# Reshaping a minibinder against a DUF2262 protein

A phenylalanine sits in a loop of the target, a DUF2262 domain-containing protein from Fusobacterium, offering its aromatic ring within a site rich in acidic side chains. The starting design, a 74-residue minibinder, meets this ring with helix 1, runs strand 1 beside the target's last strand, and lays helix 3 across the target's sheet.

Target sequence: MKLKEIKSILKNSKYFSKVEIEDEVQINGTITLWNRNDVEIFIELDDKDDHINFSEATLKLIEEKLNWIDKNKKLICKTFIEDEGMFYGLNDEIEEQLSKKEKAKIDDLEFSAPLTKEEFSNSLYIAYINFYIEEEGVSCNFDLDCEPDYLFGHLANIELDEDNEILMGGING

Starting binder: MFLFEMLRKFRRNGDKFVTTKGDDGERYFLVIDDENVYIYDENGKFVEKLDKEEFLKENKDVYRKYRRVIFRRQ

In silico complex, binder last:
């Protein structure tokens, strides 16, 4: 399928509000996930033998992943809390400081109590989502950012396998 | 606990922090400056220092993560 056809297919998708093709092998766009309309999407194409392996079936797989992610924020955030230690590490520091004074301060953030899981989860949003189109199939991962900045300038990477099992891709920044 | 401490440390230095899984299946922390990659194991012990351009060329998954953290939209 040629790049012009791919752009046309993506423009008709309910998820994409903007589509740009860069470097013949990369598609950049903006989508809506978790009630935010500024989520960046990056699709890296496999440019083997001047034949781009992208079809309407590929788009359908991408859209199914996006729909699943959009519907499963609670599970994704719960798994991140349980499988990466950021929430617990942050709260341990908050509790340590509060044992000595009325307010904890970590970088620019002040705390009068440890965070609840709800507060921590509500800070998380999807900044970037990445799809890699390869001969074997489509792989998906996305980066969580936060406001307030409980990840201290870092992004939490989440990987999904073909069955939507949630895997921790690590903290990067 | 250690991850939290590492993240705070490297935010202040301006270096980029990338987490990856080695061929042995273990987690490693990579601190990347303009010229080098510094590799730490999951206990924070320094493992080795490698040339950045050579390392990123040979480690596509790290390159993909690094590219995103360099060009993060504000």
């Amino acid at each position: 399928m040629k790049l012009k056809e791919i752009k046309s297919i993506l423009k008709n998708s309910k998820y994409f509000s903007k589509v740009e093709i860069e470097d013949e092998v990369q598609i950049n766009g903006t989508i809506t996930l978790w009630n935010r309309n500024d989520v960046e999407i990056f699709i890296e194409l496999d440019d083997k033998d001047d034949h781009i392996n992208f079809s309407e079936a590929t788009l359908k797989l991408i859209e199914e992943k996006l729909n699943w992610i959009d519907k499963n924020k609670k599970l994704i955030c719960k798994t991140f809390i349980e499988d990466e230690g950021m929430f617990y590490g942050l709260n341990d520091e908050i509790e340590e400081q509060l044992s000595k004074k009325e307010k904890a301060k970590i970088d620019d953030l002040e705390f009068s109590a440890p965070l609840t899981k709800e507060e921590f989860s509500n800070s998380l949003y999807i900044a970037y989502i990445n799809f890699y189109i390869e001969e074997e199939g489509v792989s998906c991962n996305f980066d969580l950012d936060c406001e307030p900045d409980y990840l201290f300038g870092h992004l939490a990477n989440i990987e999904l396998d073909e069955d939507n099992e949630i895997l921790m891709g690590g903290i990067n920044g | 606990m250690f991850l939290f401490e590492m993240l705070r440390k490297f935010r202040r230095n301006g270096d980029k922090f990338v987490t990856t899984k080695g061929d042995d299946g273990e987690r490693y922390f990579l601190v990347i400056d303009d010229e080098n990659v510094y590799i730490y194991d999951e206990n924070g012990k320094f493992v080795e220092k490698l040339d950045k351009e050579e390392f990123l060329k040979e480690n596509k998954d790290v390159y993909r993560k690094y590219r995103r953290v360099i060009f993060r939209r504000q």

Nothing here is measured: every structure and every effect on binding is a model's prediction. Each round alters the incumbent, the best design so far. Substitutions are always in the binder, and the residues they contact belong to the target.

## Round 1: D15E and F17Y

Loop residue D15 only grazes target G173. In strand 1, F17 rests against H154 and shares a backbone hydrogen bond with G173. The substitutions are predicted to weaken binding and are dropped. Y17 keeps those contacts and adds hydrogen bonds to H154 and the I171 backbone, so its own contacts do not explain the decline.

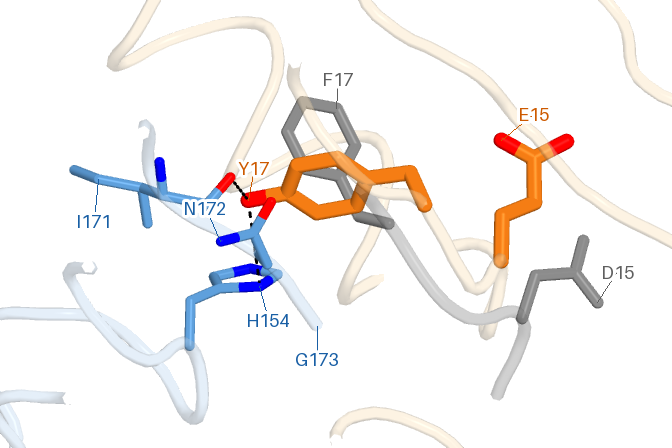
F17Y and D15E near target H154, I171 and G173, with old side chains gray, new ones orange and target residues blue. These views use one predicted model apiece and draw its polar contacts as dashes; the description keeps to bonds found in a majority of the models.

## Round 2: R68Y and V69E

In helix 3, R68 touches N130, while V69 lies against N172 and G173. This pair scores below the incumbent. Y68 gains Y128 and a hydrogen bond to Y132, but E69 loses N172. Removing a positive charge and adding a negative one plausibly suits this acidic surface poorly.

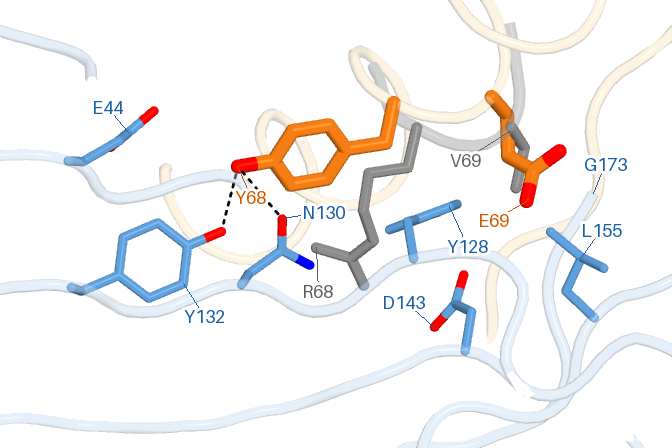
R68Y and V69E beside target Y128, N130, Y132 and G173.

## Round 3: F71H and R72H

Farther along helix 3, F71 brushes Y128, and R72 contacts Y128, L155 and the G153 backbone. The variant is predicted to bind far more tightly and becomes the incumbent. H71 hydrogen-bonds to E40 and settles against F42 and Y128. H72 keeps L155 and hydrogen-bonds to Y128 and D145. Compact polar rings may suit this mixture of acids and aromatics, though neither substitution is tested alone.

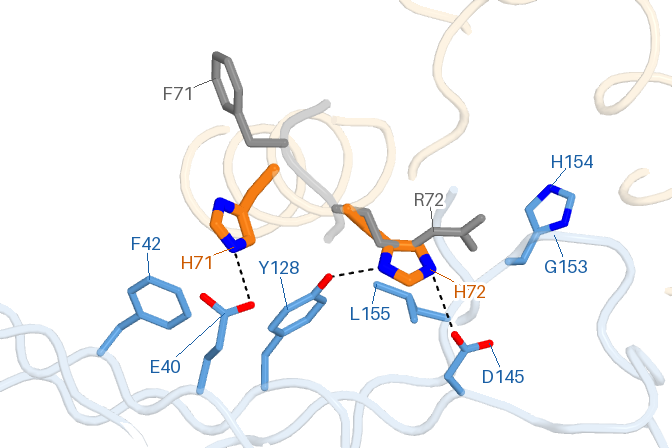
F71H and R72H among target E40, F42, Y128, D145 and L155.

## Round 4: F4R, R68Q and H71W

F4, in helix 1, covers M86, G89, L90, E93 and F152. R68 and H71 share F42 and Y128, bonding to N130 and E40 respectively. The combination scores far below the incumbent. R4 forms a salt bridge with E93 but leaves M86, G89 and L90. Q68 loses F42, the only partner W71 retains. Lost nonpolar contact is a likely contributor.

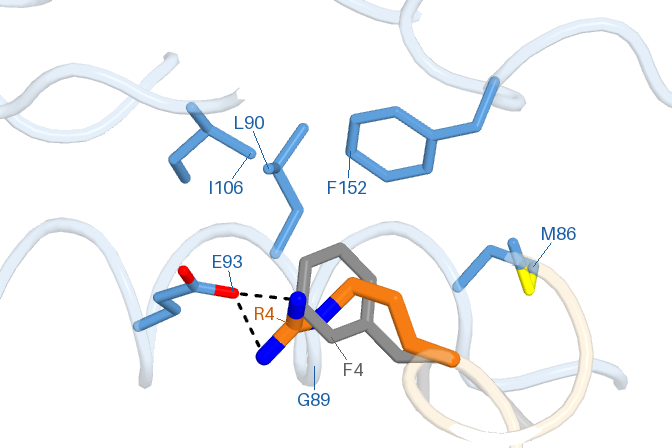
F4R against target M86, L90, E93 and F152.

## Round 5: L3N, D15V and R64H

L3, in helix 1, touches E84 and M86, and D15 skims G173. R64, in helix 3, lies on Y132 and forms salt bridges with E44 and E134. Predicted binding is much weaker, so the incumbent stays. N3 has no lasting contact, V15 remains peripheral, and H64 touches E44 and Y132 without salt bridges. Both hydrophobic contact and charge pairing probably suffer.

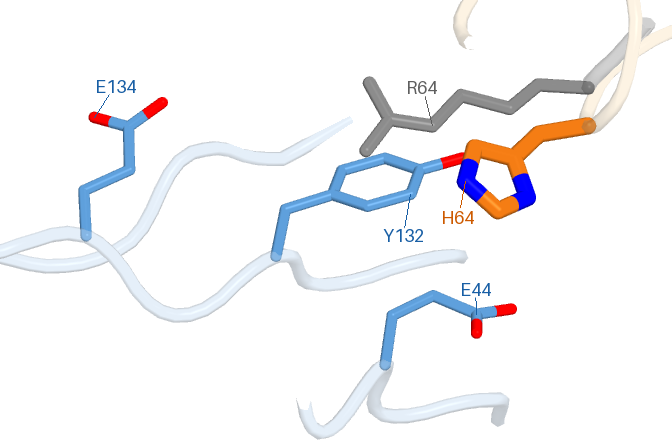
R64H beside target E44, Y132 and E134.

## Round 6: K65R and V69L

K65, in helix 3, bonds to the G169 backbone and touches N172, while V69 meets N172 and G173. The variant is predicted to bind worse and is set aside. R65 gains N157 and a salt bridge with E159, and L69 keeps valine's partners. However, binder R64 loses its E44 bridge and H71 loses some packing, suggesting that the larger side chains disturb the helix's seating.

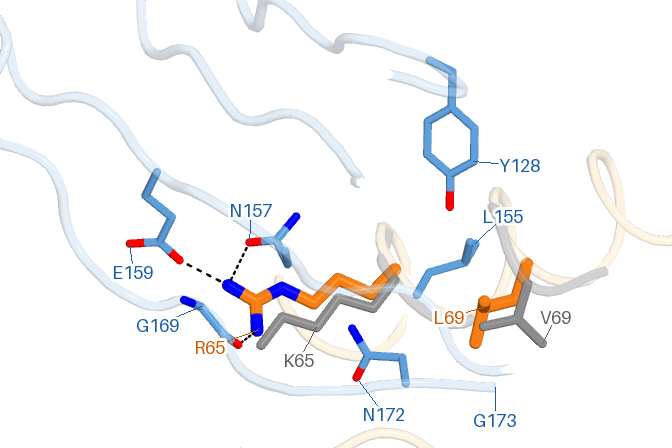
K65R and V69L near target N157, E159, G169 and N172.

## Round 7: M1S, F4V and F17T

Terminal M1 scarcely reaches G89 and D92, F4 covers the patch around M86 and F152, and F17 leans on H154 and I171. These substitutions are predicted to strengthen binding, and all are carried forward. S1 makes no steady contact, V4 retains M86, G89 and F152, and T17 keeps only the backbone bond to G173. Large rings are apparently dispensable here, although the contacts do not explain the gain.

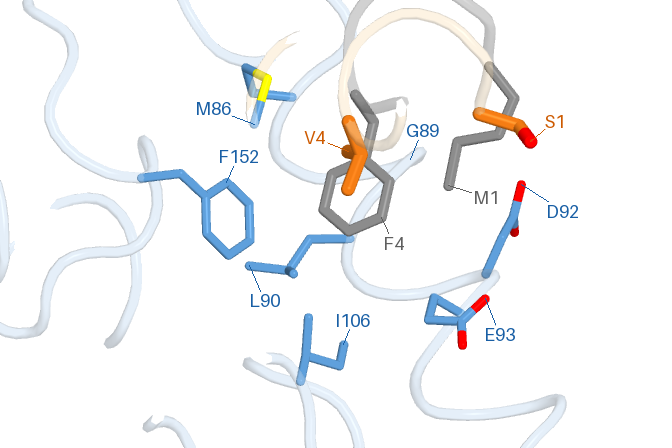
F4V and M1S near target M86, G89, D92 and F152.

## Round 8: V4R, L7T and H71F

V4 touches M86, G89 and F152. One turn along helix 1, L7 nestles among M86, F152, H154 and I171. H71 bonds to E40. The result scores far below the incumbent. R4 retains only G89, T7 only H154, and F71 nothing steady, while binder R8 loses its D107 salt bridge. Stripping hydrophobic groups from helix 1 probably loosens its fit.

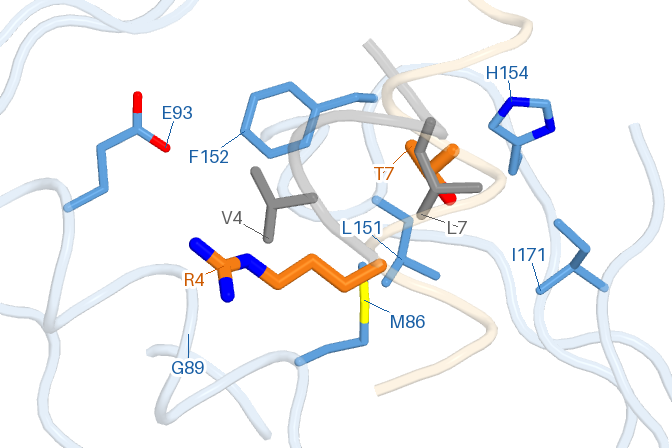
L7T and V4R among target M86, G89, F152, H154 and I171.

## Round 9: R64L, K65N and Q74E

R64 contacts Y132 and pairs with E134. K65 now pairs with E159 and still bonds to G169, while terminal Q74 has no regular partner. Predicted binding is essentially unchanged, and the incumbent stays. L64 merely skims Y132, N65 keeps the G169 bond and touches N172, and E74 remains free. A new salt bridge from binder R68 to D143 may offset those lost.

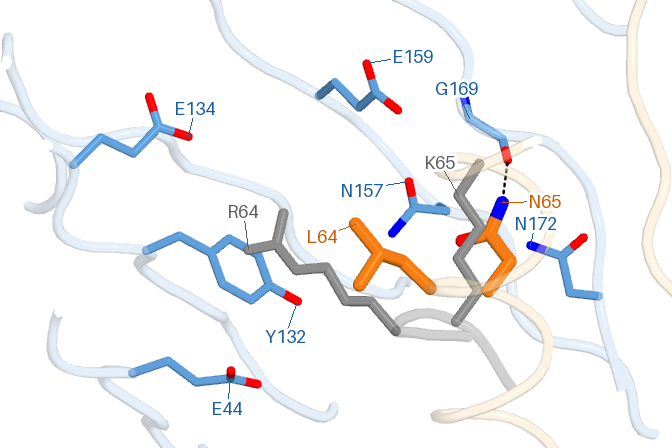
K65N and R64L near target Y132, E134, E159 and G169.

## Round 10: V4Q, L7A and R68K

V4 and L7 share M86 and F152, while R68 lies against F42, Y128 and N130. The variant is predicted to bind much more weakly and is discarded. Q4 makes only glancing contacts, A7 retains just H154, and the binder shifts on the target. K68 gains a salt bridge with E44, apparently too little to repay the lost hydrophobic packing.

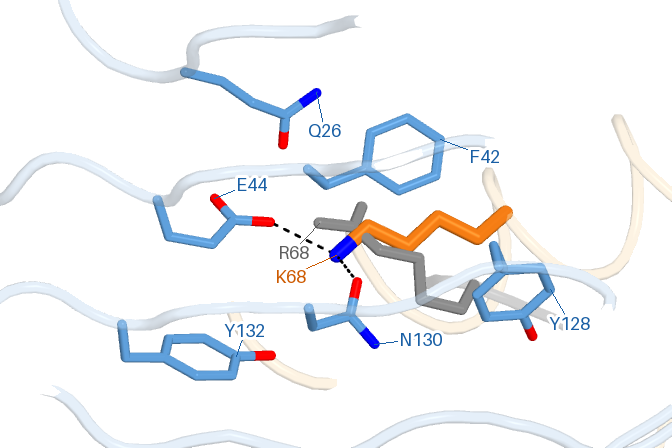
R68K beside target F42, E44, Y128 and N130.

## Round 11: L7S, R64Y and V69M

L7 occupies the cluster around F152, R64 engages Y132 and E134, and V69 meets N172 and G173. The set scores far below the incumbent. S7 holds only H154, Y64 hardly reaches the target, and M69 keeps valine's partners. Binder L3 and V4 also lose contacts, suggesting that L7 helps seat its neighbours.

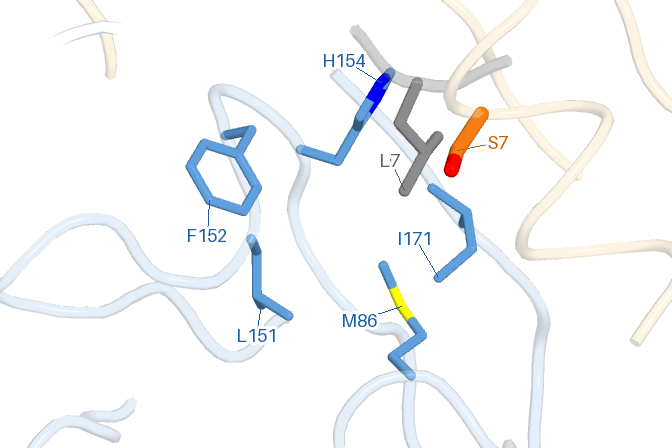
L7S among target M86, F152, H154 and I171.

## Round 12: L3H and H71T

L3 rests on M86, and H71 hydrogen-bonds to E40. The pair scores about level with the incumbent, which is retained. H3 keeps M86 and adds I171, whereas T71 has no persistent contact. Either the E40 bond matters little or H3 compensates for its loss.

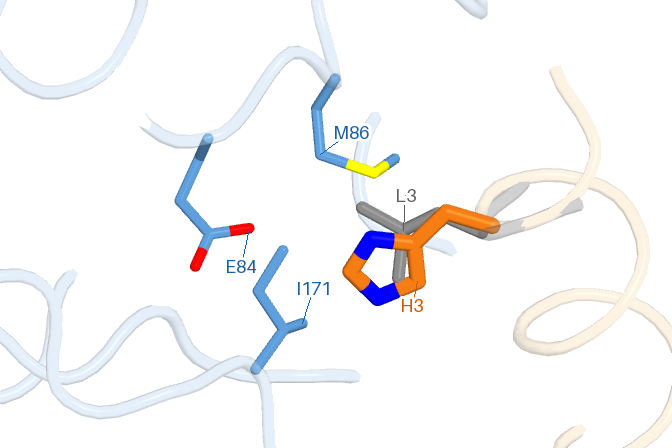
L3H beside target E84, M86 and I171.

## Round 13: D15N and K65Q

D15 lies at the fringe of G173, and K65 engages E159 and the G169 backbone. The substitutions are predicted to weaken binding greatly and are not kept. N15 stays peripheral, Q65 trades the salt bridge for hydrogen bonds to N157 and N172, and binder R68 loses F42 and N130. Round 9 tolerates similar losses, so the size of this drop is unexplained.

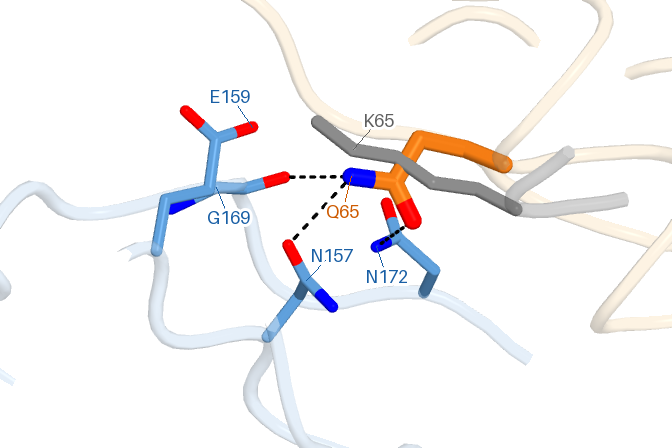
K65Q near target N157, E159, G169 and N172.

## Round 14: L7Q and R11K

L7 contacts M86, F152, H154 and I171. R11, also in helix 1, lies against F152 and pairs with D149. The variant is predicted to bind far worse, leaving the incumbent in place. Q7 keeps only H154, and K11 loses the salt bridge and just brushes F152 and G153. A polar amide probably replaces leucine poorly, and lysine may lack arginine's reach.

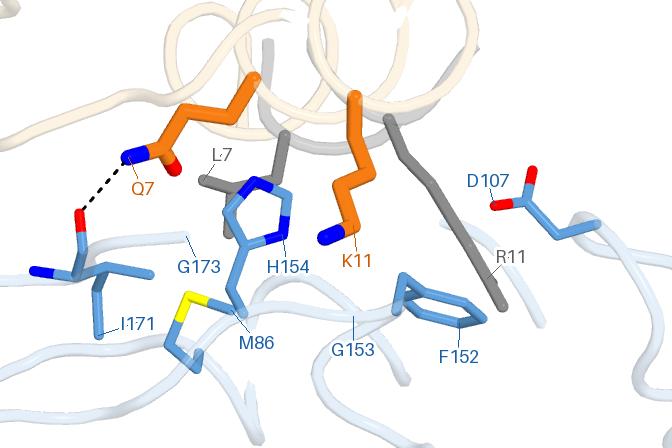
L7Q and R11K near target M86, D107, F152 and H154.

## Round 15: T19E and F55Y

T19, in strand 1, touches G170 and hydrogen-bonds with I171 and N172. F55, in helix 2, has no stable target contact. The pair scores above the incumbent and replaces it. E19 preserves threonine's contacts but approaches the like-charged E84, and Y55 stays off the interface. Binder S1 gains G89 and H71 regains packing against E40 and F42, but the cause of the improvement is unclear.

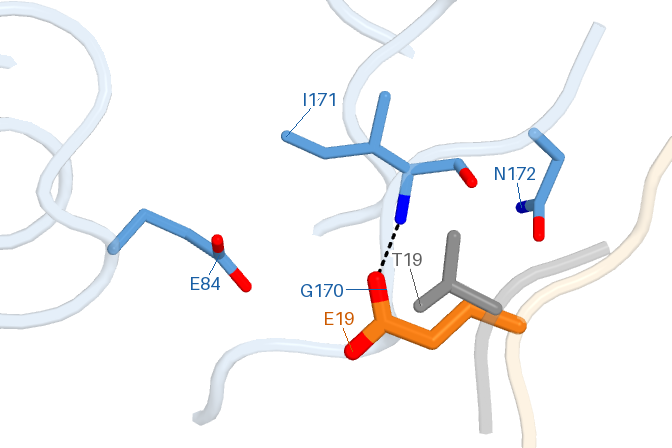
T19E beside target E84, G170, I171 and N172.

## What this target wants from a binder

The best design comes from round 15 and is predicted to bind far better than the start. It carries M1S, F4V, F17T, T19E, F55Y, F71H and R72H.

Final binder: SFLVEMLRKFRRNGDKTVETKGDDGERYFLVIDDENVYIYDENGKFVEKLDKEEYLKENKDVYRKYRRVIHHRQ

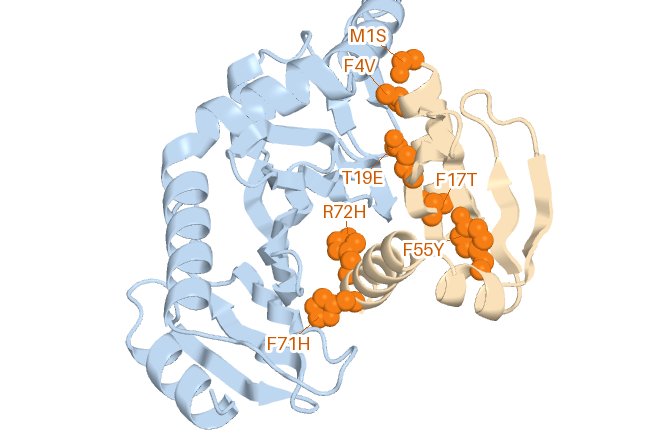
The final complex, with the target pale blue, the binder pale orange and side chains that differ from the start as orange spheres.

The predictions favor a hydrophobic face on helix 1, with valine at position 4 and leucine at 7 against target M86 and F152. Beside them, arginines 8 and 11 cover F152 and reach the acidic D107 and D149. Strand 1 holds target residues 170 to 173 largely through backbone contacts and needs no aromatic ring at position 17.

On helix 3, they favor histidines at 71 and 72, though threonine at 71 is tolerated alongside L3H. Valine at 69 and basic residues at 64, 65, 67 and 68 complete this face, although the charges at 64 and 65 can be given up in at least one combination.

They argue most consistently against small or polar residues at position 7 and long polar ones at 4. Because every round changes several positions, these preferences remain inferences, and added hydrogen bonds alone do not ensure better predicted binding.